User: What surface does this antibody Fv cover on its target, a plasmid stabilization system protein from Pseudomonadota?

Target: MPQVKISPRARTDLIRLYTFLAEKDERVAIKAIDTIEAAFIPLTHLPMIGRVVEESLRELAIDFGRSGYFALYDFDQDIDTVVILAIRHQRENDYK

Starting binder: VH: EVQLVESGGGLVQPGGSLRLSCAASGFTLSKYKMVWVRQAPGKGLEWVAFIWQGVDVAYYADTMKGRFTISRDNSKNTLYLQMNSLRAEDTAVYYCTRRGNKNSTDGVWGQGTLVTVSS VL: DIQMTQSPSSLSASVGDRVTITCSASSSVNYVYWYQQKPGKSPKPWIYRTSNLDSGVPSRFSGSGSGTDFTLTISSLQPEDFATYYCQHIYWDSSTFGQGTKVEIK

The predicted pose of the binder on its target:
């Protein structure tokens, strides 16, 4: 059963996404982060559910209310590990 | 033909900086995990740094302590290692490698470039 | 970090001998990778995922093991097998090489 690891870049993204929402409503920000992290749990047994973006990279769509997030990840089969590489809001142009 | 060619090695004083380059040909560098490995004279192999394919996510051996930065320029198909605050123990041949995948023969190594850190 | 310890550090053997090199990990790992390096040359990928020979590797080489203990075996040593052999573990955010085993022909 694959392990899921969150990269330092993805942790920074989570902080950025939290901070943007918390300026208006901290309860919404907490719910958004909880929703994003909960979306990673299925990857522990269905690591291939994200759409292929390029080569081995995959993108997980995460619904949140009327909007959503994308998580870029790689399933490294050599080490049976999913690594979350970056996270963005659906309205962001690209992963930062 | 798939090739990796390192350059930028040389003599540098302790505390100095140096940027190594690794030119890739025969494949698109950003589609592979890329690695720097070093070998001190007469010693074994030591993993240095690693960058993910398609994204600027990088990891470093603890002994580099934030002194080294791996990066790439996709327009030049070139991998870099920026080395700062160099020490005598950083003296080594530095290899650029393409990480092999489960299909075996994807692994590729360059010829290496020598870095000598000495007063 | 996982430590990879190779044994022996060096060995000397005759042509035709069976040679075994071990690689021990400080904690359980899924796979080990082996490399051959001749003096003055870059390392060459040799065995991937513990037991699979890389392209062009002679069939006298084999790899095996699981958990913490892994081996590279040469069933009948040849003069061209003079080299240093390294094992490697790959993890999601790091990697570690063994210190190497130098094989010399008597």
């Amino acid at each position: 059963m694959p392990q899921v690891k969150i990269s330092p870049r993805a942790r920074t993204d989570l902080i950025r996404l939290y901070t943007f929402l918390a300026e208006k409503d901290e309860r919404v920000a907490i719910k958004a982060i909880d929703t994003i992290e909960a979306a990673f749990i299925p990857l522990t047994h269905l690591p291939m559910i994200g759409r292929v973006v390029e080569e081995s990279l995959r993108e997980l769509a995460i619904d949140f209310g009327r909007s959503g997030y994308f998580a870029l990840y790689d399933f490294d089969q050599d080490i049976d590990t999913v690594v979350i590489l970056a996270i963005r809001h659906q309205r962001e142009n690209d992963y930062k | 033909e798939v090739q990796l060619v390192e350059s930028g090695g040389g003599l540098v004083q302790p505390g100095g900086s140096l940027r190594l380059s690794c030119a890739a040909s025969g494949f698109t560098l950003s589609k592979y995990k890329m690695v720097w490995v070093r070998q001190a004279p007469g010693k074994g192999l030591e993993w240095v740094a690693f960058i993910w394919q398609g994204v600027d996510v990088a990891y470093y051996a603890d002994t580099m302590k934030g002194r080294f930065t791996i990066s790439r320029d996709n327009s030049k198909n070139t991998l870099y290692l920026q080395m700062n605050s160099l020490r005598a123990e950083d003296t080594a041949v530095y290899y650029c490698t393409r990480r092999g995948n489960k299909n075996s023969t994807d692994g590729v190594w360059g010829q290496g470039t020598l870095v000598t850190v000495s007063s | 970090d996982i430590q990879m310890t190779q044994s022996p550090s060096s060995l000397s053997a005759s042509v035709g001998d069976r040679v075994t090199i071990t690689c021990s990990a400080s904690s359980s790992v899924n796979y080990v990778y082996w490399y051959q390096q001749k003096p003055g040359k870059s390392p060459k990928p040799w065995i991937y995922r513990t037991s699979n020979l890389d392209s062009g590797v002679p069939s006298r080489f084999s790899g095996s093991g699981s958990g913490t203990d892994f081996t590279l075996t040469i069933s009948s040593l040849q003069p061209e097998d003079f080299a240093t052999y390294y094992c490697q573990h790959i993890y999601w955010d790091s990697s570690t090489f063994g210190q190497g085993t130098k094989v010399e022909i008597k």

Model: It covers a strand surface bearing Leu57, Leu72, Val83 and Leu85, alongside acidic Glu55, Asp74, Asp76 and Asp78. Every structure and binding effect here is computed, not measured. Binder residues carry HC (heavy chain) or LC (light chain); the rest are the target's. Numbering is sequential along each chain.

User: Is binding preserved with tyrosine in place of HC Trp52 and histidine in place of HC Gln53?

Model: Yes, essentially preserved in the prediction, so the starting design remains the reference. In CDR-H2, tyrosine still rests against Asp74, Val83 and Leu85, though without tryptophan's hydrogen bond to Asp74. Histidine keeps glutamine's contacts with Ser56 and Leu57.

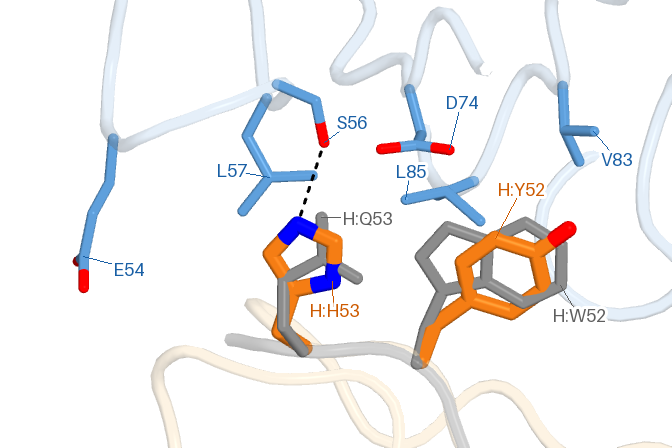
Tyrosine in place of HC Trp52 and histidine in place of HC Gln53 near Ser56, Leu57 and Asp74, with old side chains gray, new ones orange and target residues blue. Each close-up shows one of several predicted models, with close polar atoms joined by dashes; only those that persist from model to model count as bonds in the text.

User: Do glutamate in place of HC Val55 and serine in place of LC Asn30 weaken binding?

Model: Yes, this candidate is predicted to be weaker. The CDR-H2 valine loses its contacts with Leu72 and Leu85, hydrocarbon neighbors that probably suit a charge poorly. Serine drops asparagine's faint CDR-L1 contacts, although LC Tyr33 gains a hydrogen bond to Asp78's backbone.

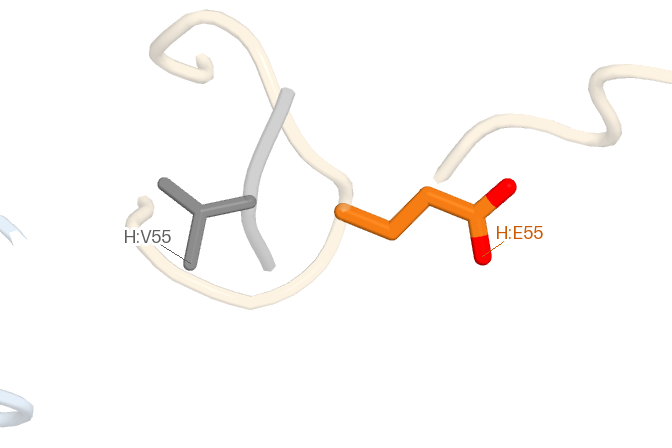
Glutamate in place of HC Val55, with the old binder overlaid on the new pose and no target residue near enough to draw.

User: Briefly, how do isoleucine in place of HC Asp56 and tyrosine in place of LC Ile90 change binding?

Model: They boost predicted binding, and this becomes the reference. In CDR-L3, isoleucine only grazes Ile79, whereas tyrosine lies against it and hydrogen-bonds to Asp78, plausibly helping. CDR-H2 position 56 just brushes Arg9 either way, and HC Gln53 loses its Ser56 bond.

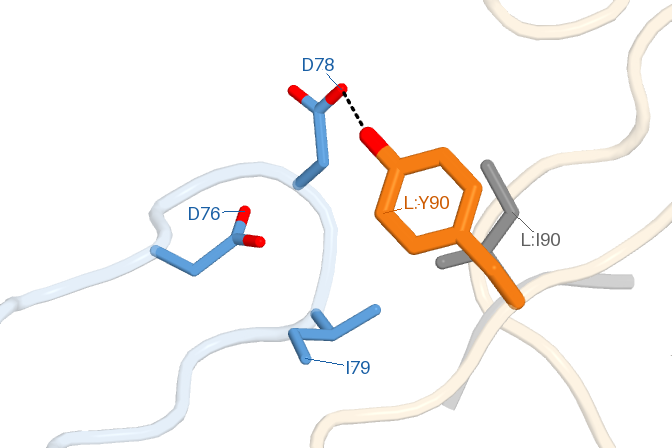
Tyrosine in place of LC Ile90, with Asp76, Asp78 and Ile79.

User: Claim: tyrosine in place of HC Lys33 with arginine in place of LC Tyr90 beats the reference. Agree or disagree?

Model: Disagree; it is predicted to bind far worse. The mutations remove CDR-H1's salt bridge to Asp74 and the ring against Ile79. No reliable binding arrangement emerges, so the new contacts are unknown.

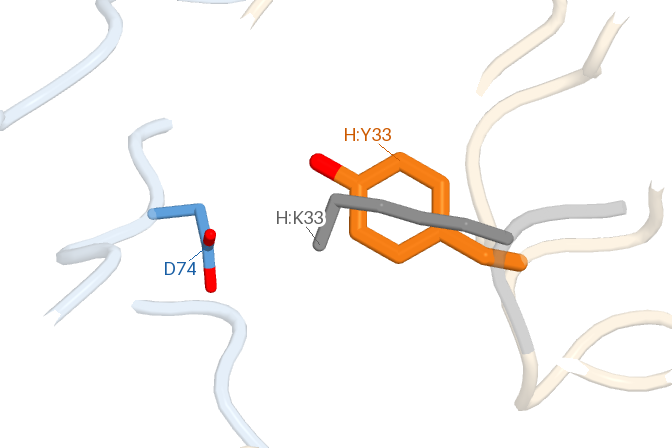
Tyrosine in place of HC Lys33, with Asp74.

User: Does binding survive lysine in place of HC Gly54 and aspartate in place of LC Tyr90?

Model: It is reduced in the prediction. The CDR-H2 lysine reaches Val53, Leu57 and Leu72, but HC Lys33 and HC Gln53 lose their bonds to Asp74. Aspartate hardly meets Ile79, lacks tyrosine's Asp78 bond and may be repelled by this acidic region.

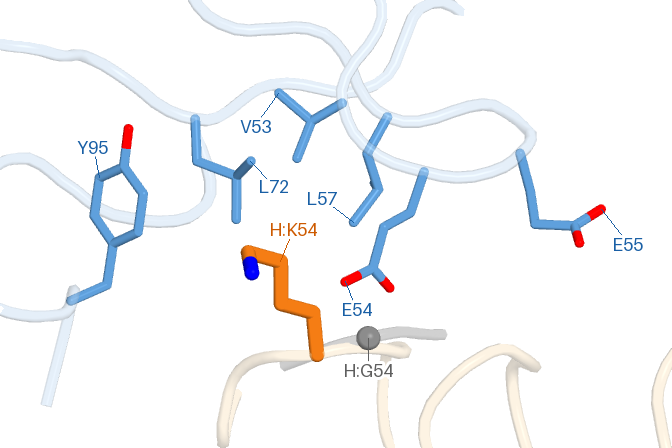
Lysine in place of HC Gly54, with Val53, Leu57 and Leu72.

User: Would arginine in place of HC Gln53 and asparagine in place of LC Tyr90 make a weaker binder?

Model: Yes, much weaker, as modelled. Arginine bonds to Ser56 and forms a salt bridge with Asp74, but gives up Leu57, while HC Lys33 switches from Asp74 to Asp76. Asparagine loses the Asp78 bond and most contact with Ile79. The added charge may disrupt an existing pairing.

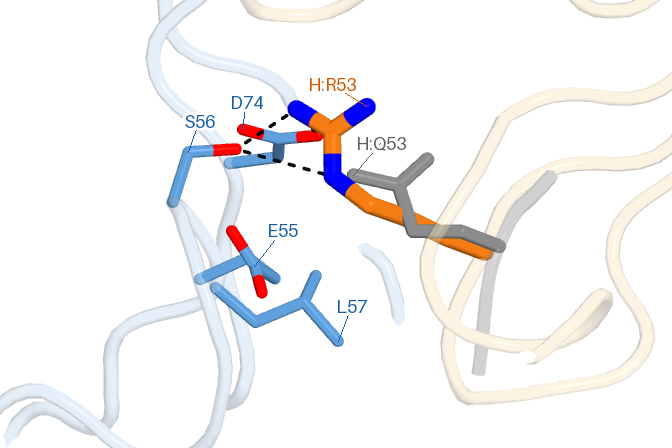
Arginine in place of HC Gln53, with Ser56, Leu57 and Asp74.

User: What do leucine in place of LC Tyr31 and serine in place of LC Tyr90 do to binding?

Model: They erode predicted binding. Leucine keeps the CDR-L1 contact with Asp78, while serine forms no bond there and scarcely reaches Ile79. The visible loss is at position 90, though either mutation could contribute.

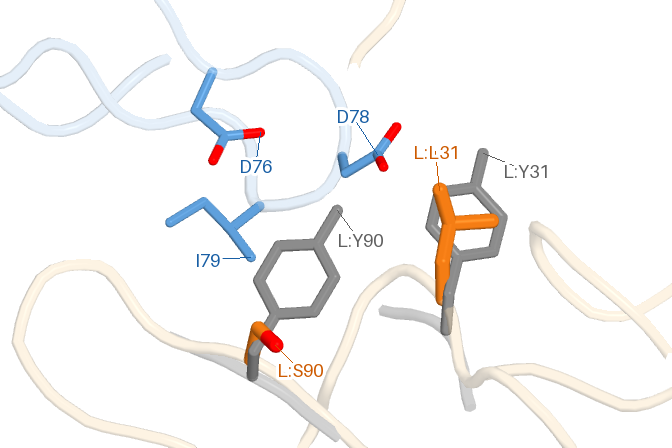
Leucine in place of LC Tyr31 and serine in place of LC Tyr90, with Asp76, Asp78 and Ile79.

User: Claim: tyrosine in place of HC Trp52 with asparagine in place of HC Ser104 binds better. Agree?

Model: Agree, it is predicted to bind better and becomes the reference. Tyrosine again covers Asp74, Val83 and Leu85, while CDR-H3 position 104 has no lasting contact before or after. The gain may be indirect: HC Lys31 meets Glu54, HC Gln53 regains Ser56, and LC Tyr90 hydrogen-bonds to Asp76.

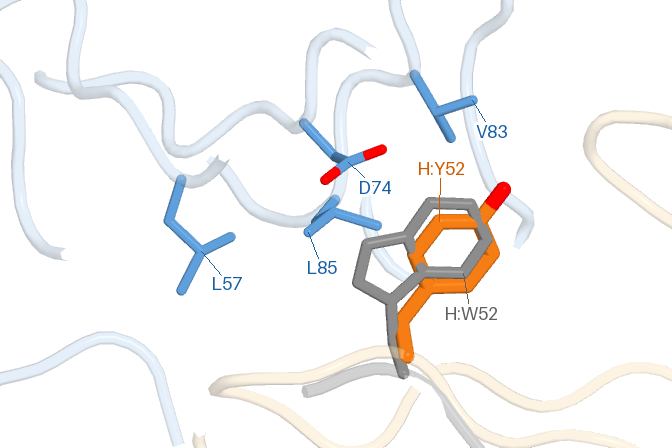
Tyrosine in place of HC Trp52, with Asp74, Val83 and Leu85.

User: Is binding retained with lysine in place of LC Arg49 and valine in place of LC Tyr90?

Model: No, predicted binding falls. The CDR-L2 lysine touches Asp78 without arginine's salt bridge. Valine, lacking a hydroxyl, cannot keep the Asp76 bond, and only skims Ile79.

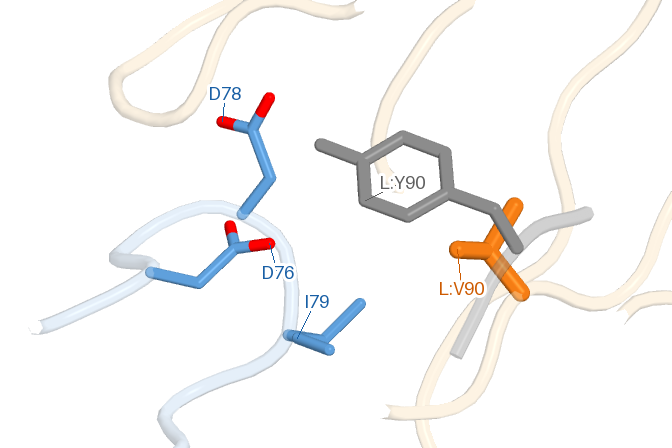
Valine in place of LC Tyr90, with Asp76, Asp78 and Ile79.

User: Is the binder weaker with leucine in place of HC Tyr32 and asparagine in place of LC Tyr90?

Model: Not weaker, just about equivalent in the prediction, so the reference stays. The CDR-H1 leucine brushes Glu55, where tyrosine has no stable contact. Asparagine loses the Asp76 bond and most contact with Ile79. The contacts don't explain the tie, but LC Tyr90 appears dispensable in some combinations.

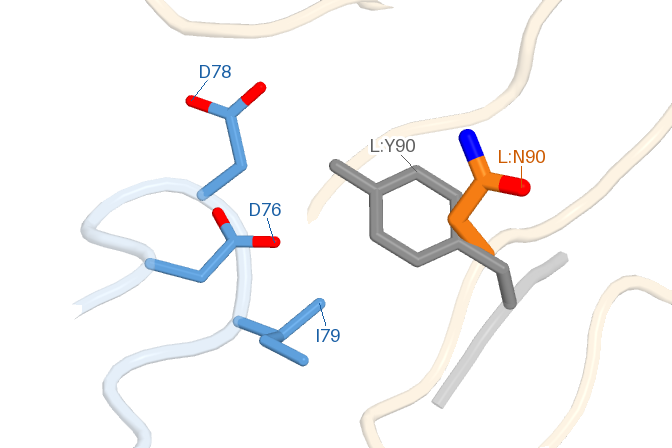
Asparagine in place of LC Tyr90, with Asp76, Asp78 and Ile79.

User: How do threonine in place of HC Val55 and phenylalanine in place of LC Tyr33 affect binding?

Model: They lower predicted binding. Threonine, valine-sized but more polar, keeps Leu85 and loses Leu72. Phenylalanine lacks the hydroxyl that bonds CDR-L1 to Asp78, and LC Tyr90's Asp76 bond also disappears. Either mutation could be costly.

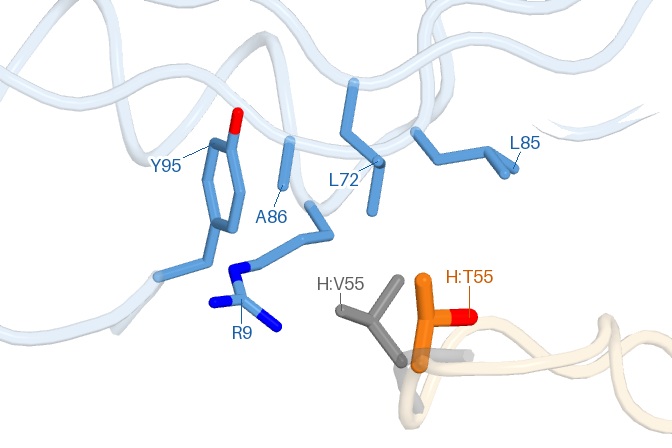
Threonine in place of HC Val55, with Leu72 and Leu85.

User: Claim: aspartate in place of HC Ile56 with glycine in place of LC Tyr91 improves on the reference. Agree?

Model: Agree, predicted binding improves, making this the reference. Position 56, back to its starting residue, still grazes Arg9, and CDR-L3 position 91 still grazes Ile79. HC Asn103 gains contact with Glu55, while LC Tyr90 loses its Asp76 bond. These small shifts leave the gain largely unexplained.

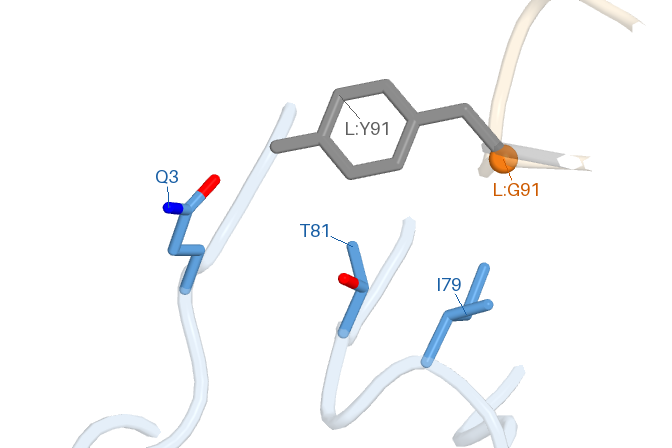
Glycine in place of LC Tyr91, with Gln3, Ile79 and Thr81.

User: Does binding hold with histidine in place of LC Asn30 and threonine in place of LC Trp92?

Model: No, modelled binding drops. Histidine trades a hydrogen bond to Asp78's backbone for one to Ile79's, and lies along Asp78 to Asp80. In CDR-L3, threonine keeps Thr81 and Val83 and adds Ile79, but loses Lys5, perhaps because it lacks a broad ring.

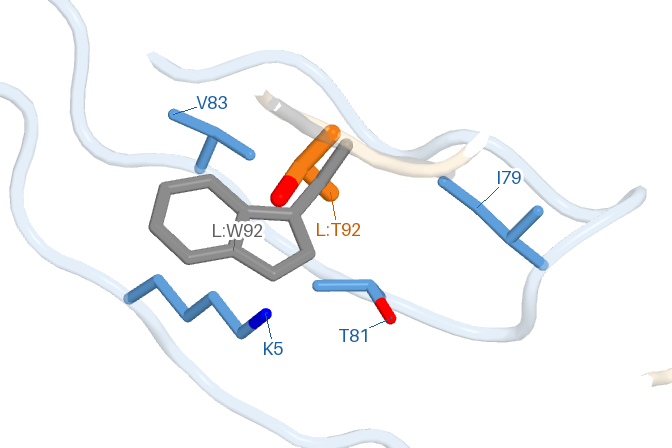
Threonine in place of LC Trp92, with Lys5, Ile79, Thr81 and Val83.

User: Do phenylalanine in place of HC Tyr52 and tyrosine in place of HC Asn101 weaken binding?

Model: Predicted binding is equivalent, leaving the reference unchanged. Phenylalanine covers Asp74, Val83 and Leu85, suggesting the ring matters more than the hydroxyl. The CDR-H3 tyrosine touches Glu55 as asparagine does. New bonds from HC Asn104 to Asp78 and LC Tyr90 to Asp76 may offset HC Asn103 losing Glu55.

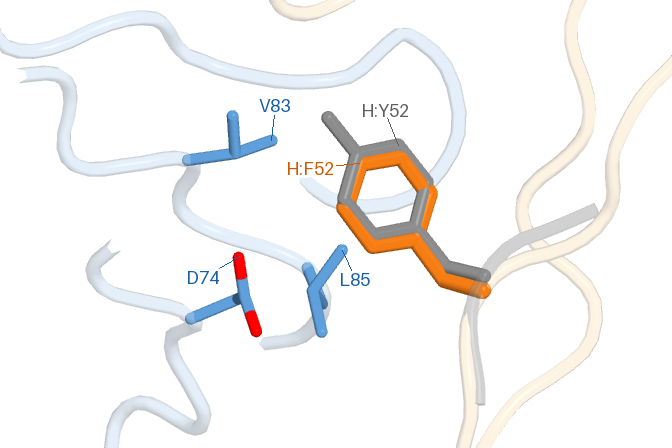
Phenylalanine in place of HC Tyr52, with Asp74, Val83 and Leu85.

User: What is the effect of arginine in place of HC Lys33 and arginine in place of LC Tyr31?

Model: Predicted binding declines. HC Arg33 pairs with Asp76 as well as Asp74, HC Arg99 gains salt bridges to Asp76 and Asp78, and LC Arg31 keeps tyrosine's Asp78 contact. LC Tyr90 loses Ile79, however. Extra charge pairs may not repay the cost of shedding water and disturbing the fit.

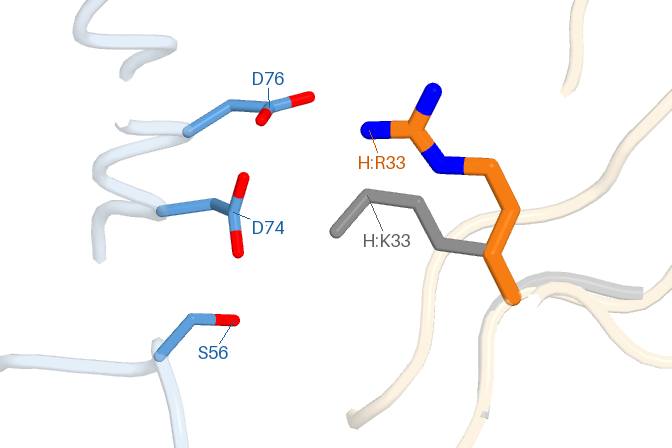
Arginine in place of HC Lys33, with Ser56, Asp74 and Asp76.

User: Claim: threonine in place of HC Asn103 with tyrosine in place of LC Trp92 binds better. Agree?

Model: Disagree; predicted binding is about equal, and the reference stands. The CDR-H3 threonine still hydrogen-bonds to Glu55, adding a backbone bond. Tyrosine covers Lys5, Thr81 and Val83 like tryptophan, suggesting either ring serves.

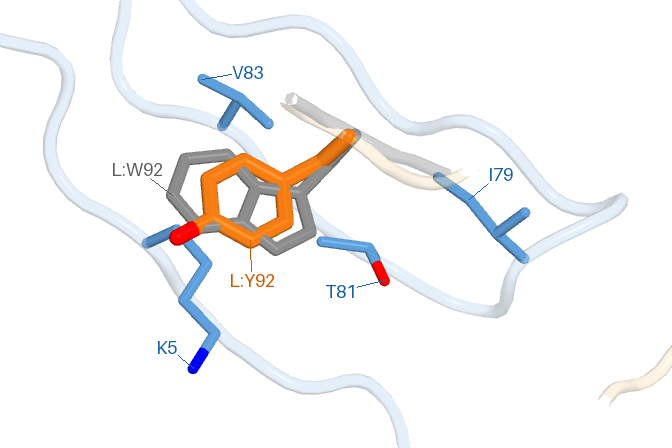
Tyrosine in place of LC Trp92, with Lys5, Thr81 and Val83.

User: Is binding preserved with tyrosine in place of HC Lys33 and lysine in place of LC Arg49?

Model: No, the prediction is weaker. Tyrosine hydrogen-bonds to Ser56 and Asp74 but cannot form a salt bridge. Lysine keeps the Asp78 salt bridge here, yet LC Tyr33 loses its bond to that residue. Both aspartates may be less well served.

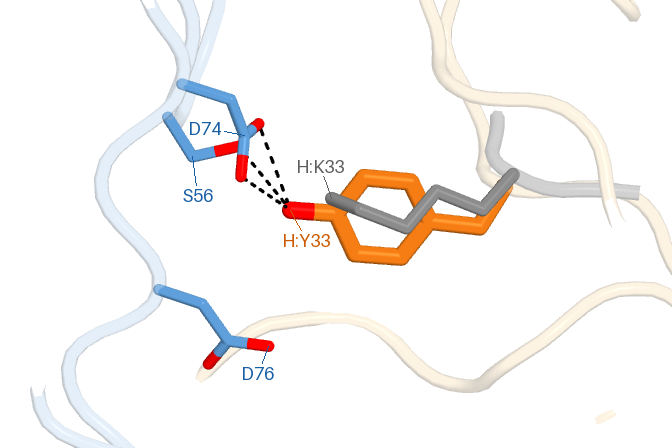
Tyrosine in place of HC Lys33, with Ser56, Asp74 and Asp76.

User: Which design comes out best, and what does this target want?

Model: The best carries tyrosine in place of HC Trp52, asparagine in place of HC Ser104, tyrosine in place of LC Ile90 and glycine in place of LC Tyr91. It is predicted to bind far better than the start, with a confidently modelled interface.

Final binder: VH: EVQLVESGGGLVQPGGSLRLSCAASGFTLSKYKMVWVRQAPGKGLEWVAFIYQGVDVAYYADTMKGRFTISRDNSKNTLYLQMNSLRAEDTAVYYCTRRGNKNNTDGVWGQGTLVTVSS VL: DIQMTQSPSSLSASVGDRVTITCSASSSVNYVYWYQQKPGKSPKPWIYRTSNLDSGVPSRFSGSGSGTDFTLTISSLQPEDFATYYCQHYGWDSSTFGQGTKVEIK

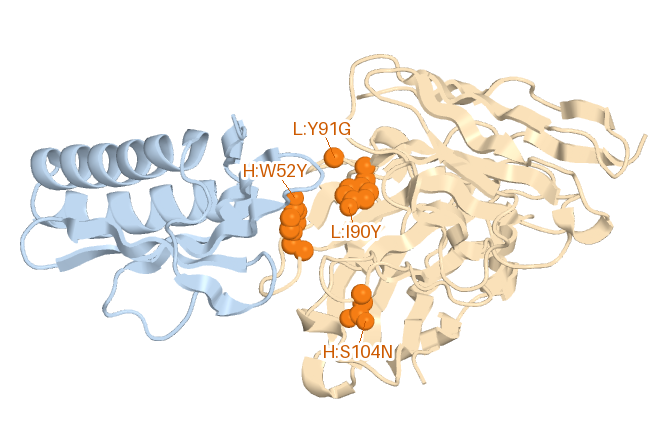
The whole final complex, with the target pale blue, the binder pale orange and side chains differing from the start as orange spheres.

Because mutations come in pairs, individual preferences are inferences. The predictions favor an aromatic ring at HC 52 over Val83 and Leu85, nonpolar HC Val55 against Leu72 and Leu85, and an aromatic at LC 92 spanning Lys5, Thr81 and Val83. Tyrosine at LC 90, against Ile79, is generally favored, though not indispensable.

For the acidic residues, they favor HC Lys33 and HC Gln53 at Asp74, LC Arg49, LC Tyr31 and LC Tyr33 at Asp78, and a small hydrogen-bonding side chain at HC 103 beside Glu55.

They argue against polar replacements at HC 55, charges at LC 90, replacing HC Lys33, and adding positive charge simply because this surface is acidic.